# Shaping a helical minibinder against LptE

A phenylalanine sits in a loop of the LPS-assembly lipoprotein LptE from Ectothiorhodospira, beside a helix bearing both nonpolar and charged side chains. This surface is the target for a 63-residue, three-helix minibinder. Every structure and binding outcome described here is computed, not measured.

Target sequence: MLMLCLLLAACGFQLRGAAGLPPEMARTAITGLGAFDPLVIDLQLALRAAGVEPVPLSKATAELRIHDLRTGRRALSVGRDAQVSEYEVFTRLTYSVRGRGNDFEIPEQSLTLTRDYLFDPEGVLGQAEQEQSLRESMRRDLVQLILLRLQAAGNHSALP

Starting binder: DDDYYEFDNRELLVMLLRADGDERRQILELLKFNAEGGSDDERRALRRFLDDFRYYYRRYRQQ

A model of the two together, with the target as the first chain:
């Protein structure tokens, strides 16, 4: 029992601290959006949790540059009276990572998230509030997808 | 229309109000850290935002 508890504690710390972002990203600056943008803050939180230190560009070993962030919605289905009843909301992010003082690079790439949104005119929340809540959830999912791609880049570099 | 830096604080305020205590502390730390690298206008905008947040946070907790 005691030995098993020690093993679980060691694995827990190792898994959080060893979630392998590229070592070139040890000190990462995020650029391309306003410094107080919720996406920047959520990404900095996620990077810190993965062992990356958020820093100003002047101190950075890598720069994560956001080239474009687009959001929108489009109709998916229309009722018999030609009223829109379902929307697809989307977010598209284009980013790259470049080492500073080294050759590390993740080339410019895009992530697109989509979610279907069924408009409920009888809902407790208004449509604007329902869409806002969905977009906040999508922002957090987008951050997780970015982290997964960064981890894949780190794991690829570490594989023989 | 305005000549000063536009700081969209609405979504950020909601983020801070919904965060748990540890996450809220980290967000506030990151905001201050990012402001230290910014302009005087950005630091003033953050100070106003934090005053507003402190006011709303006290009201929110008392309900």
């Amino acid at each position: 029992m005691l030995m098993l508890c020690l093993l679980l504690a060691a694995c827990g710390f190792q898994l959080r601290g060893a979630a392998g972002l590229p070592p070139e990203m040890a000190r990462t600056a995020i650029t391309g959006l306003g410094a107080f943008d919720p996406l920047v803050i959520d990404l900095q939180l996620a990077l810190r949790a993965a062992g990356v230190e958020p820093v100003p560009l002047s101190k950075a070993t890598a720069e994560l540059r956001i080239h474009d962030l687009r959001t929108g919605r489009r109709a998916l289905s229309v009722g018999r009276d030609a009223q829109v009843s379902e929307y697809e909301v989307f977010t598209r992010l284009t980013y790259s990572v470049r080492g500073r003082g080294n050759d590390f690079e993740i080339p410019e790439q895009s992530l697109t998230l989509t979610r279907d949104y069924l408009f409920d005119p009888e809902g407790v929340l208004g449509q604007a509030e329902q869409e806002q809540s969905l977009r906040e959830s999508m922002r957090r999912d987008l951050v997780q997808l970015i982290l997964l791609r960064l981890q894949a880049a780190g794991n690829h570099s570490a594989l023989p | 229309d305005d000549d000063y830096y536009e700081f969209d604080n609405r979504e950020l305020l909601v983020m801070l109000l919904r965060a748990d205590g540890d996450e809220r502390r980290q967000i506030l730390e990151l905001l201050k850290f990012n402001a230290e690298g910014g302009s005087d206008d950005e630091r003033r905008a953050l100070r106003r935002f934090l005053d507003d947040f402190r006011y709303y946070y006290r009201r929110y907790r008392q309900q």

In the starting model, binder helix 1 covers target P38 and reaches target E136 and R139. Helix 2 runs along target I41, Q44, L45 and R48 and meets the target's P54–P56 loop. Helices 2 and 3 both contact the phenylalanine, target F36.

Each variant is compared with the parent sequence, the best design so far. Residues belong to the binder unless marked as the target's.

## The charged rim and the central helix

The first variant is E11->R + L12->I + R18->K + Q26->E. In helix 1, E11 and R18 form salt bridges with target R139 and E136 respectively, and L12 grazes target F36, P38 and I41. In helix 2, Q26 lies against target L45. The swaps are predicted to leave the binder holding the target less tightly. I12 settles against target F36 and P38, and E26 pairs with target R48, but the helix 1 salt bridges vanish. Their loss, along with a positive charge near target R139, may outweigh the gains.

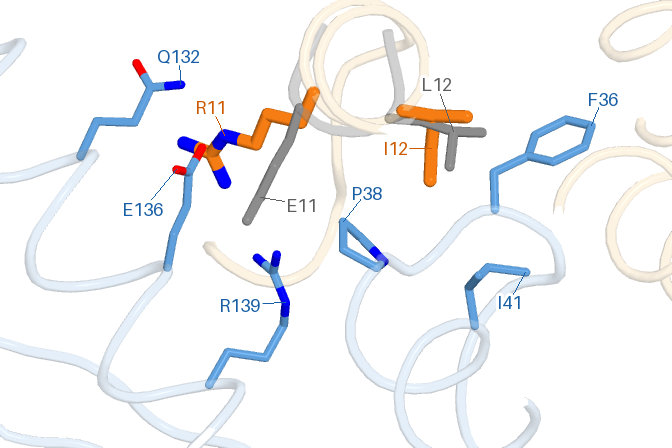
E11->R + L12->I near target F36, P38 and R139, with old side chains gray, new ones orange and target residues blue. Here and below, any dashes link polar atoms that lie close in one sampled model; some don't hold up in repeat predictions, and the text doesn't count them.

R18->N + E29->W + L31->Y alters the salt-bridge partners of target E136 and R48, plus a helix 2 leucine touching target F36 and I41. The predicted change in binding is a large decrease. The binder has no reliable placement, so new contacts cannot be read. Lost charge pairing and added aromatic bulk are both plausible causes.

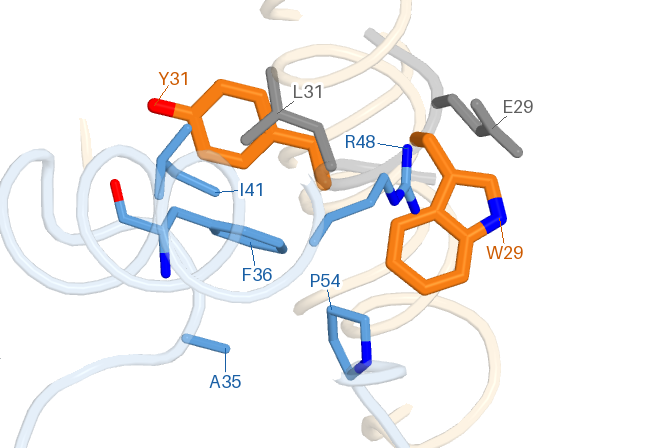
L31->Y + E29->W overlaid on the parent's pose, near target F36, I41 and R48.

R18->H changes only the partner of target E136. This swap is computed to weaken binding greatly, and no dependable complex emerges. Histidine is shorter than arginine and mostly uncharged at neutral pH, which suggests that this position needs both reach and positive charge.

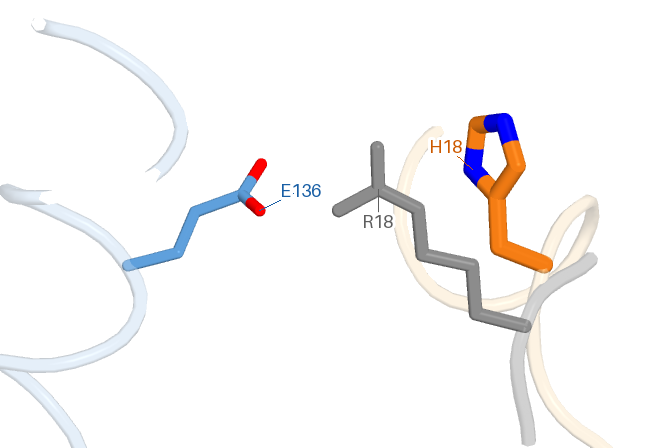
R18->H overlaid on the parent's pose, beside target E136.

L12->I + E29->A + L30->M + L31->A mainly concerns helix 2, where E29 pairs with target R48, L30 rests among target Q44, L45, R48 and P54, and L31 spans target F36 and I41. The binder is expected to hold less tightly. I12 moves from light to firm contact with target F36 and I41, and M30 fills much the same site as leucine. However, A29 loses the salt bridge, A31 falls short of target I41, and E42 leaves target F36. The truncations may cost more than the other swaps return.

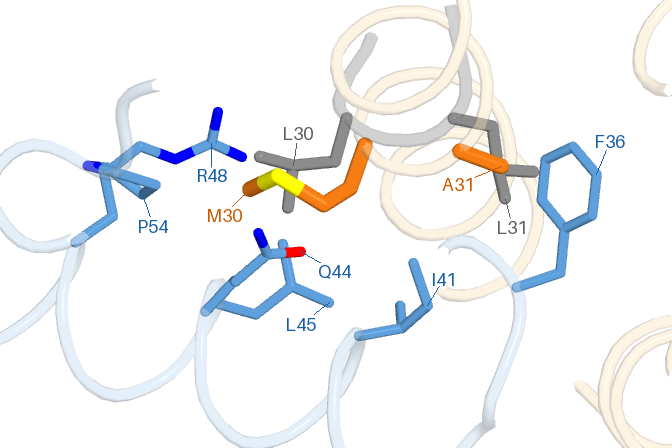
L30->M + L31->A among target F36, I41, Q44, L45 and P54.

Q26->D + E29->Q + N34->A changes the polar residues of helix 2. Q26 meets target L45, E29 meets target R48, and N34 hydrogen-bonds to target Q44 and the backbone of target A35. The computed effect is a steep drop in binding, with the binder's position uncertain. Alanine cannot make side-chain hydrogen bonds and glutamine cannot make a salt bridge, so either loss could contribute.

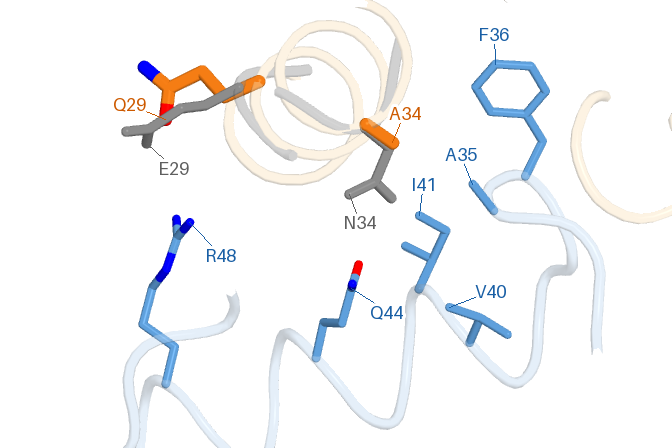
N34->A + E29->Q near target A35, Q44 and R48.

## Helix 1 and the amino terminus

V14->H replaces a helix 1 valine that only brushes target E136. The swap weakens predicted binding sharply and leaves no trustworthy pose. So light a contact does not explain the result, though valine may support the binder's own packing.

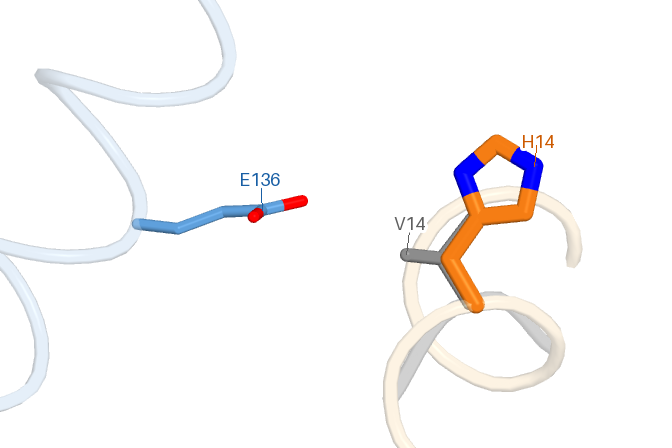
V14->H overlaid on the parent's pose, beside target E136.

E11->A + L12->V + V14->T + I27->L alters the partner of target R139, the lightly engaged L12 and V14, and a helix 2 isoleucine against target I41 and L45. The modelled binder holds far less tightly. A11 keeps target P38 without the salt bridge, V12 and T14 remain marginal, and L27 loses target I41. Thinner nonpolar packing and lost charge pairing may act together.

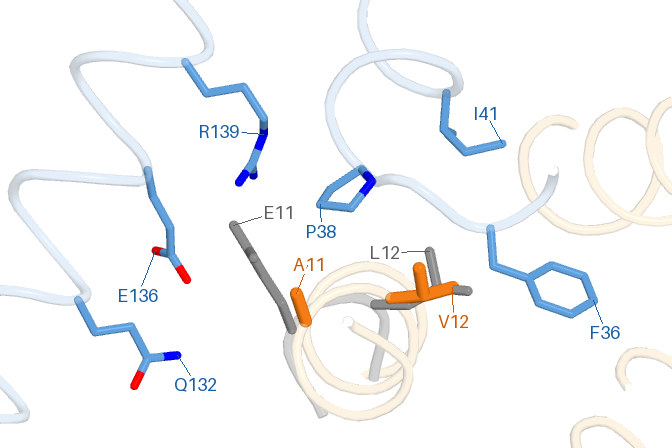
E11->A + L12->V near target F36, P38 and R139.

Y5->L + E6->T + Q26->E changes two amino-terminal loop residues that make no lasting target contact, and the glutamine on target L45. The prediction is a large decrease in binding. No reliable pose results, and the original contacts offer little explanation. Q26->E has now appeared in two unfavorable variants, but never alone.

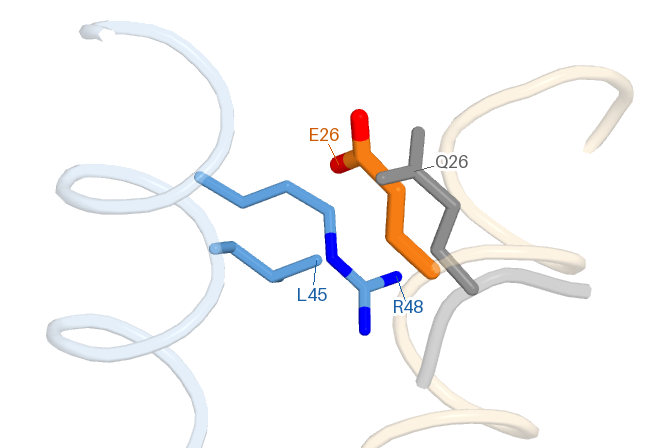
Q26->E overlaid on the parent's pose, near target L45 and R48.

## Around target F36

L31->F enlarges the helix 2 side chain lying across target F36 and I41. This is predicted to weaken binding. F31 keeps the same partners, while L12 closes on target P38 and E42 leaves target F36. The rigid ring may fit less comfortably and shift its neighbors.

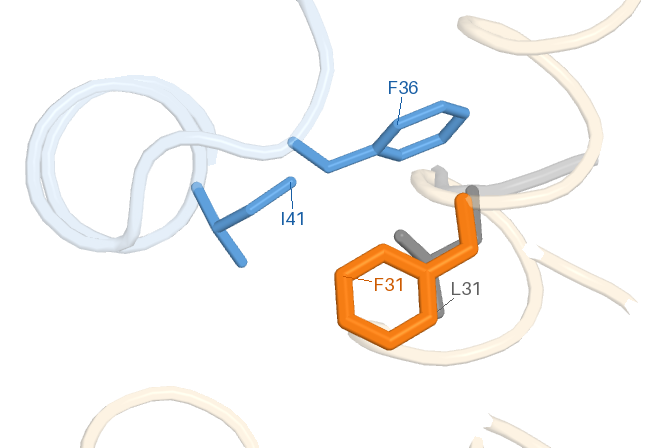
L31->F beside target F36 and I41.

L46->Q replaces a helix 3 leucine resting on target F36. The binder is expected to hold much less tightly. Q46 still touches the ring, although E42 no longer does. Shielding an amide from water is costly without a hydrogen-bond partner, so the likely problem is the polarity of the contact.

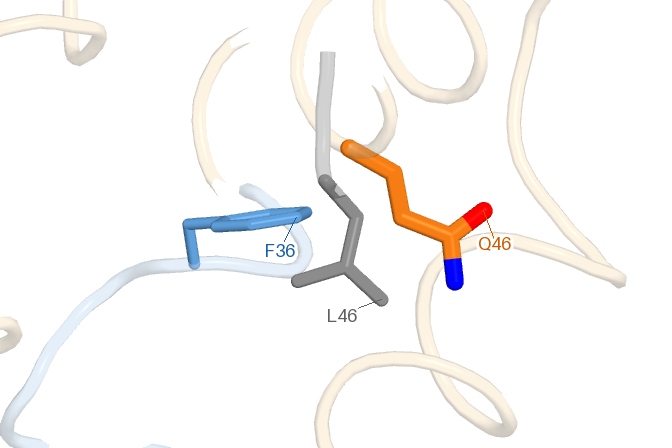
L46->Q beside target F36.

F7->N + I27->N + L31->F changes a helix 1 residue with no stable target contact, the isoleucine on target I41 and L45, and the leucine on target F36 and I41. Computed binding falls steeply, and the complex is poorly defined. Since L31->F alone does less harm, the asparagines probably add to the loss, with N27 on a nonpolar patch the likelier cause.

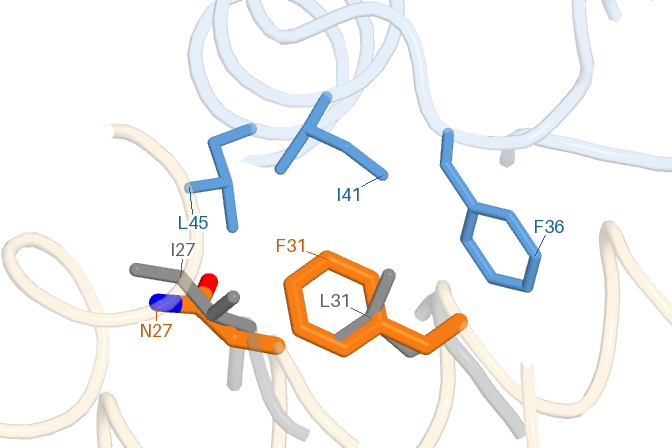
L31->F + I27->N near target F36, I41 and L45.

## The target's L45 patch and E136 edge

In F7->Y + E11->Q + V14->I + L30->F, the original F7 is free of the target, E11 pairs with target R139, V14 skims target E136, and L30 covers the patch around target L45. Together the swaps leave predicted binding about unchanged. Y7 stays free, Q11 keeps target P38 but loses the salt bridge, I14 grazes target Q132 and E136, and F30 retains leucine's partners. A45 replaces E42 against target F36. The bridge to target R139 thus seems dispensable in this combination. The parent sequence is retained.

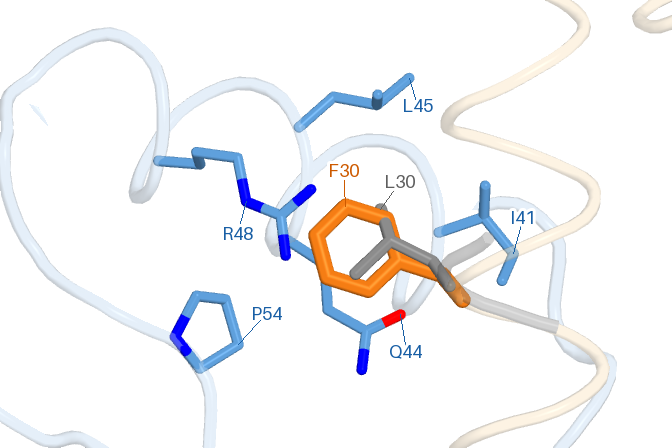
L30->F among target Q44, L45, R48 and P54.

F7->Y + R18->V + L30->Q + A35->G repeats the tyrosine swap and alters the residues facing target E136, L45 and F36. The binder is predicted to hold far less tightly, and its placement is unresolved. Losing R18 could suffice, judging from R18->H, but a polar residue at 30 and a helix-loosening glycine may also matter.

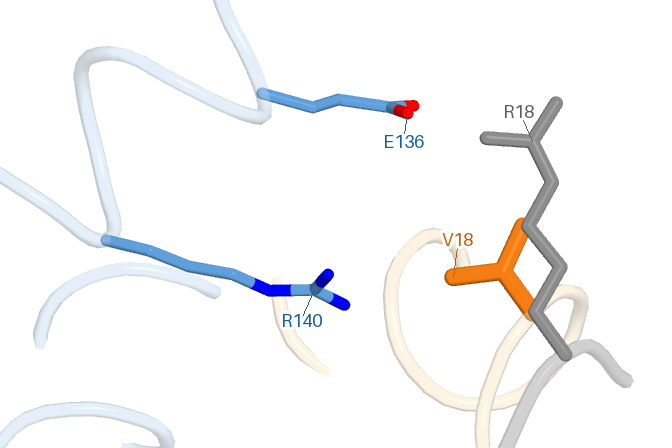
R18->V overlaid on the parent's pose, near target E136 and R140.

E11->R + E23->D + L30->V + F33->K spans the interface. E11 pairs with target R139, E23 lies near the similarly charged target D42, L30 covers target L45, and F33 lies along target P54, V55 and P56. The computed result is a large loss of binding, without a credible pose. Charge reversal at 11 and reduced nonpolar cover at 30 and 33 are reasonable suspects that cannot be separated.

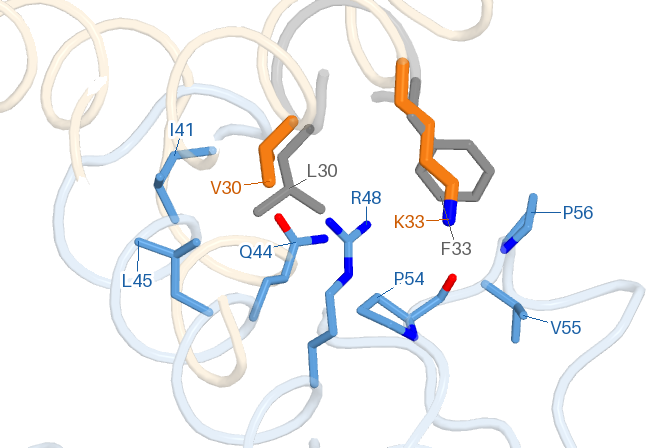
L30->V + F33->K overlaid on the parent's pose, near target L45, P54, V55 and P56.

V14->E puts a carboxylate where valine skims target E136. It greatly weakens modelled binding, and the docking becomes uncertain. Repulsion from target E136 is possible but would not explain the histidine result. A preference for nonpolar side chains fits better, covering the threonine and isoleucine variants too.

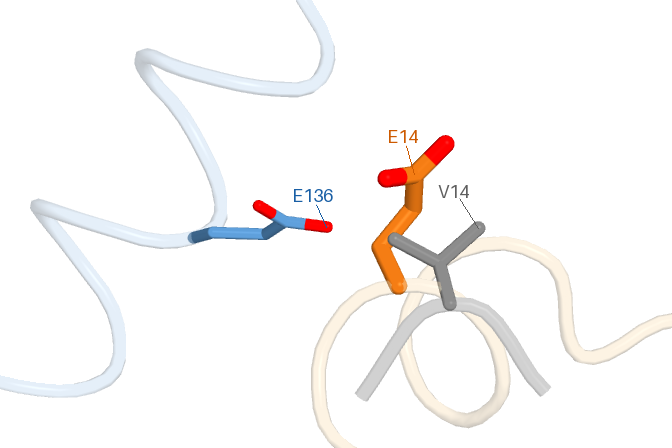
V14->E beside target E136.

## The target's loops and the start of helix 1

F33->M replaces the helix 2 ring lying along target P54, V55 and P56. The swap is predicted to leave the binder holding more tightly. M33 keeps those partners, while L30 loses target R48 and E42 loses target F36. The contacts alone do not explain the gain, but flexible methionine may follow the loop's contour better. This variant becomes the parent sequence.

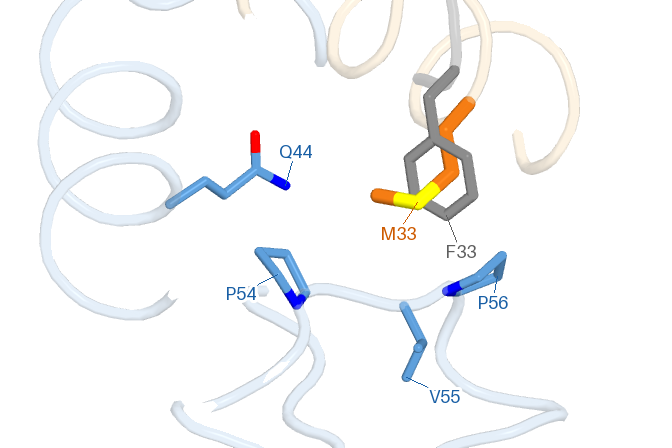
F33->M beside target P54, V55 and P56.

D8->N + L31->A + Y56->L shortens the leucine on target F36 and I41 and changes residues in helices 1 and 3 that lack persistent target contacts. The predicted change in binding is essentially none. A31 and M15 lose target I41, while L12 gains it. N8 and Y4 hydrogen-bond to target D37, and E42 to the backbone of target A35. These gains may offset the smaller side chain at 31. The swaps are not carried forward.

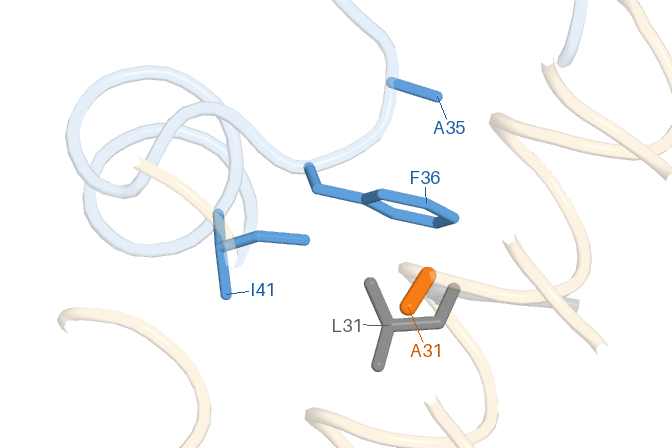
L31->A near target A35, F36 and I41.

In D8->N + N9->Q + L12->V + G37->H, only L12 has a steady target contact in the parent sequence, against target F36. The combination strengthens predicted binding. N8 lies against target F36 and P38, Q9 meets target F36 as V12 draws back, and H37 in helix 2 reaches target P56. E11 gains a hydrogen bond to target Q132, and E42 takes over from N34 in bonding to the backbone of target A35. Broader coverage of the loops is a plausible reason, though no single swap can be credited. All four enter the parent sequence.

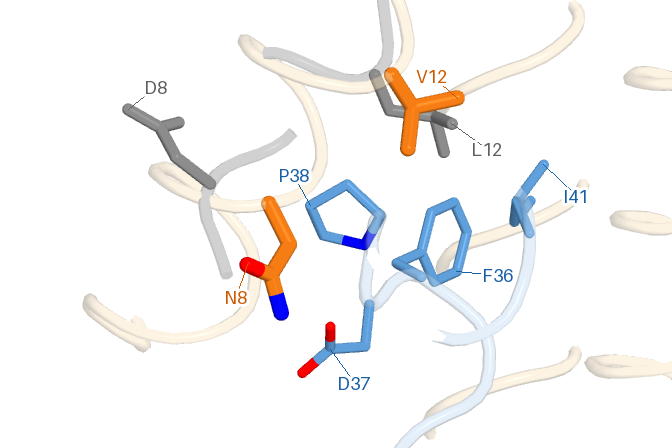
D8->N + L12->V near target F36, D37, P38 and I41.

F7->P + L16->A + D51->E changes F7, which now brushes target Q132, along with L16 in helix 1 and D51 in helix 3, neither of which engages the target steadily. The binder is expected to hold more tightly. None of the new side chains makes a lasting target contact, so the cause is probably indirect. Proline is often well suited to the start of a helix and may help set helix 1, but its effect is not isolated. All three swaps are kept.

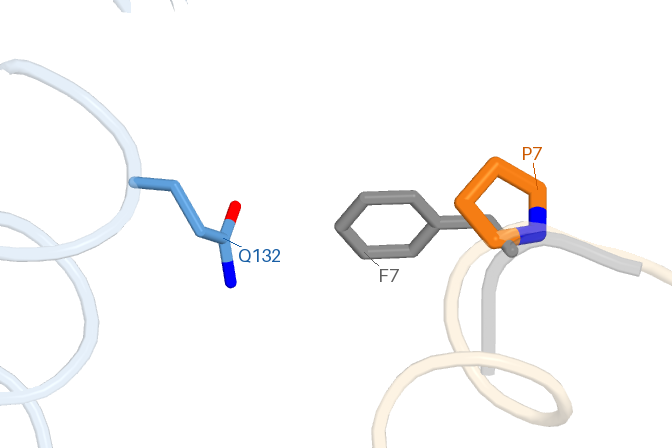
F7->P near target Q132.

## The assembled interface

The best design carries F7->P + D8->N + N9->Q + L12->V + L16->A + F33->M + G37->H + D51->E. It is predicted to bind far better than the start, with a confidently modelled interface.

Final binder: DDDYYEPNQREVLVMALRADGDERRQILELLKMNAEHGSDDERRALRRFLEDFRYYYRRYRQQ

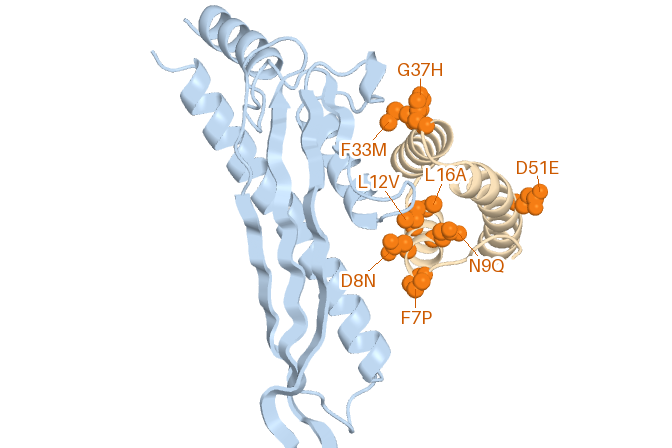
The final complex, with the target pale blue, the binder pale orange and side chains that differ from the start as orange spheres.

The predictions favor a nonpolar center. Binder L31, A45, L46 and F49 surround target F36, while V12, M15, I27 and L30 cover target P38, I41 and L45. Single swaps favor leucine over phenylalanine at 31, leucine over glutamine at 46, and methionine over phenylalanine at 33, against the target's P54–P56 loop. Position 14 appears to want valine or a similar aliphatic residue despite its slight contact.

At the rim, the clearest predicted preference is for arginine at 18, opposite target E136. E29 facing target R48 and N34 facing target Q44 also seem worth keeping, although that evidence comes from combined swaps. E11 pairs with target R139, but glutamine is tolerated there in one combination. N8, Q9 and H37 widen the footprint and are favored as a group with V12.

The predictions argue against polar side chains in the nonpolar center or at 14, aromatic bulk at 31, a positive charge at 11, and a shorter or neutral residue at 18.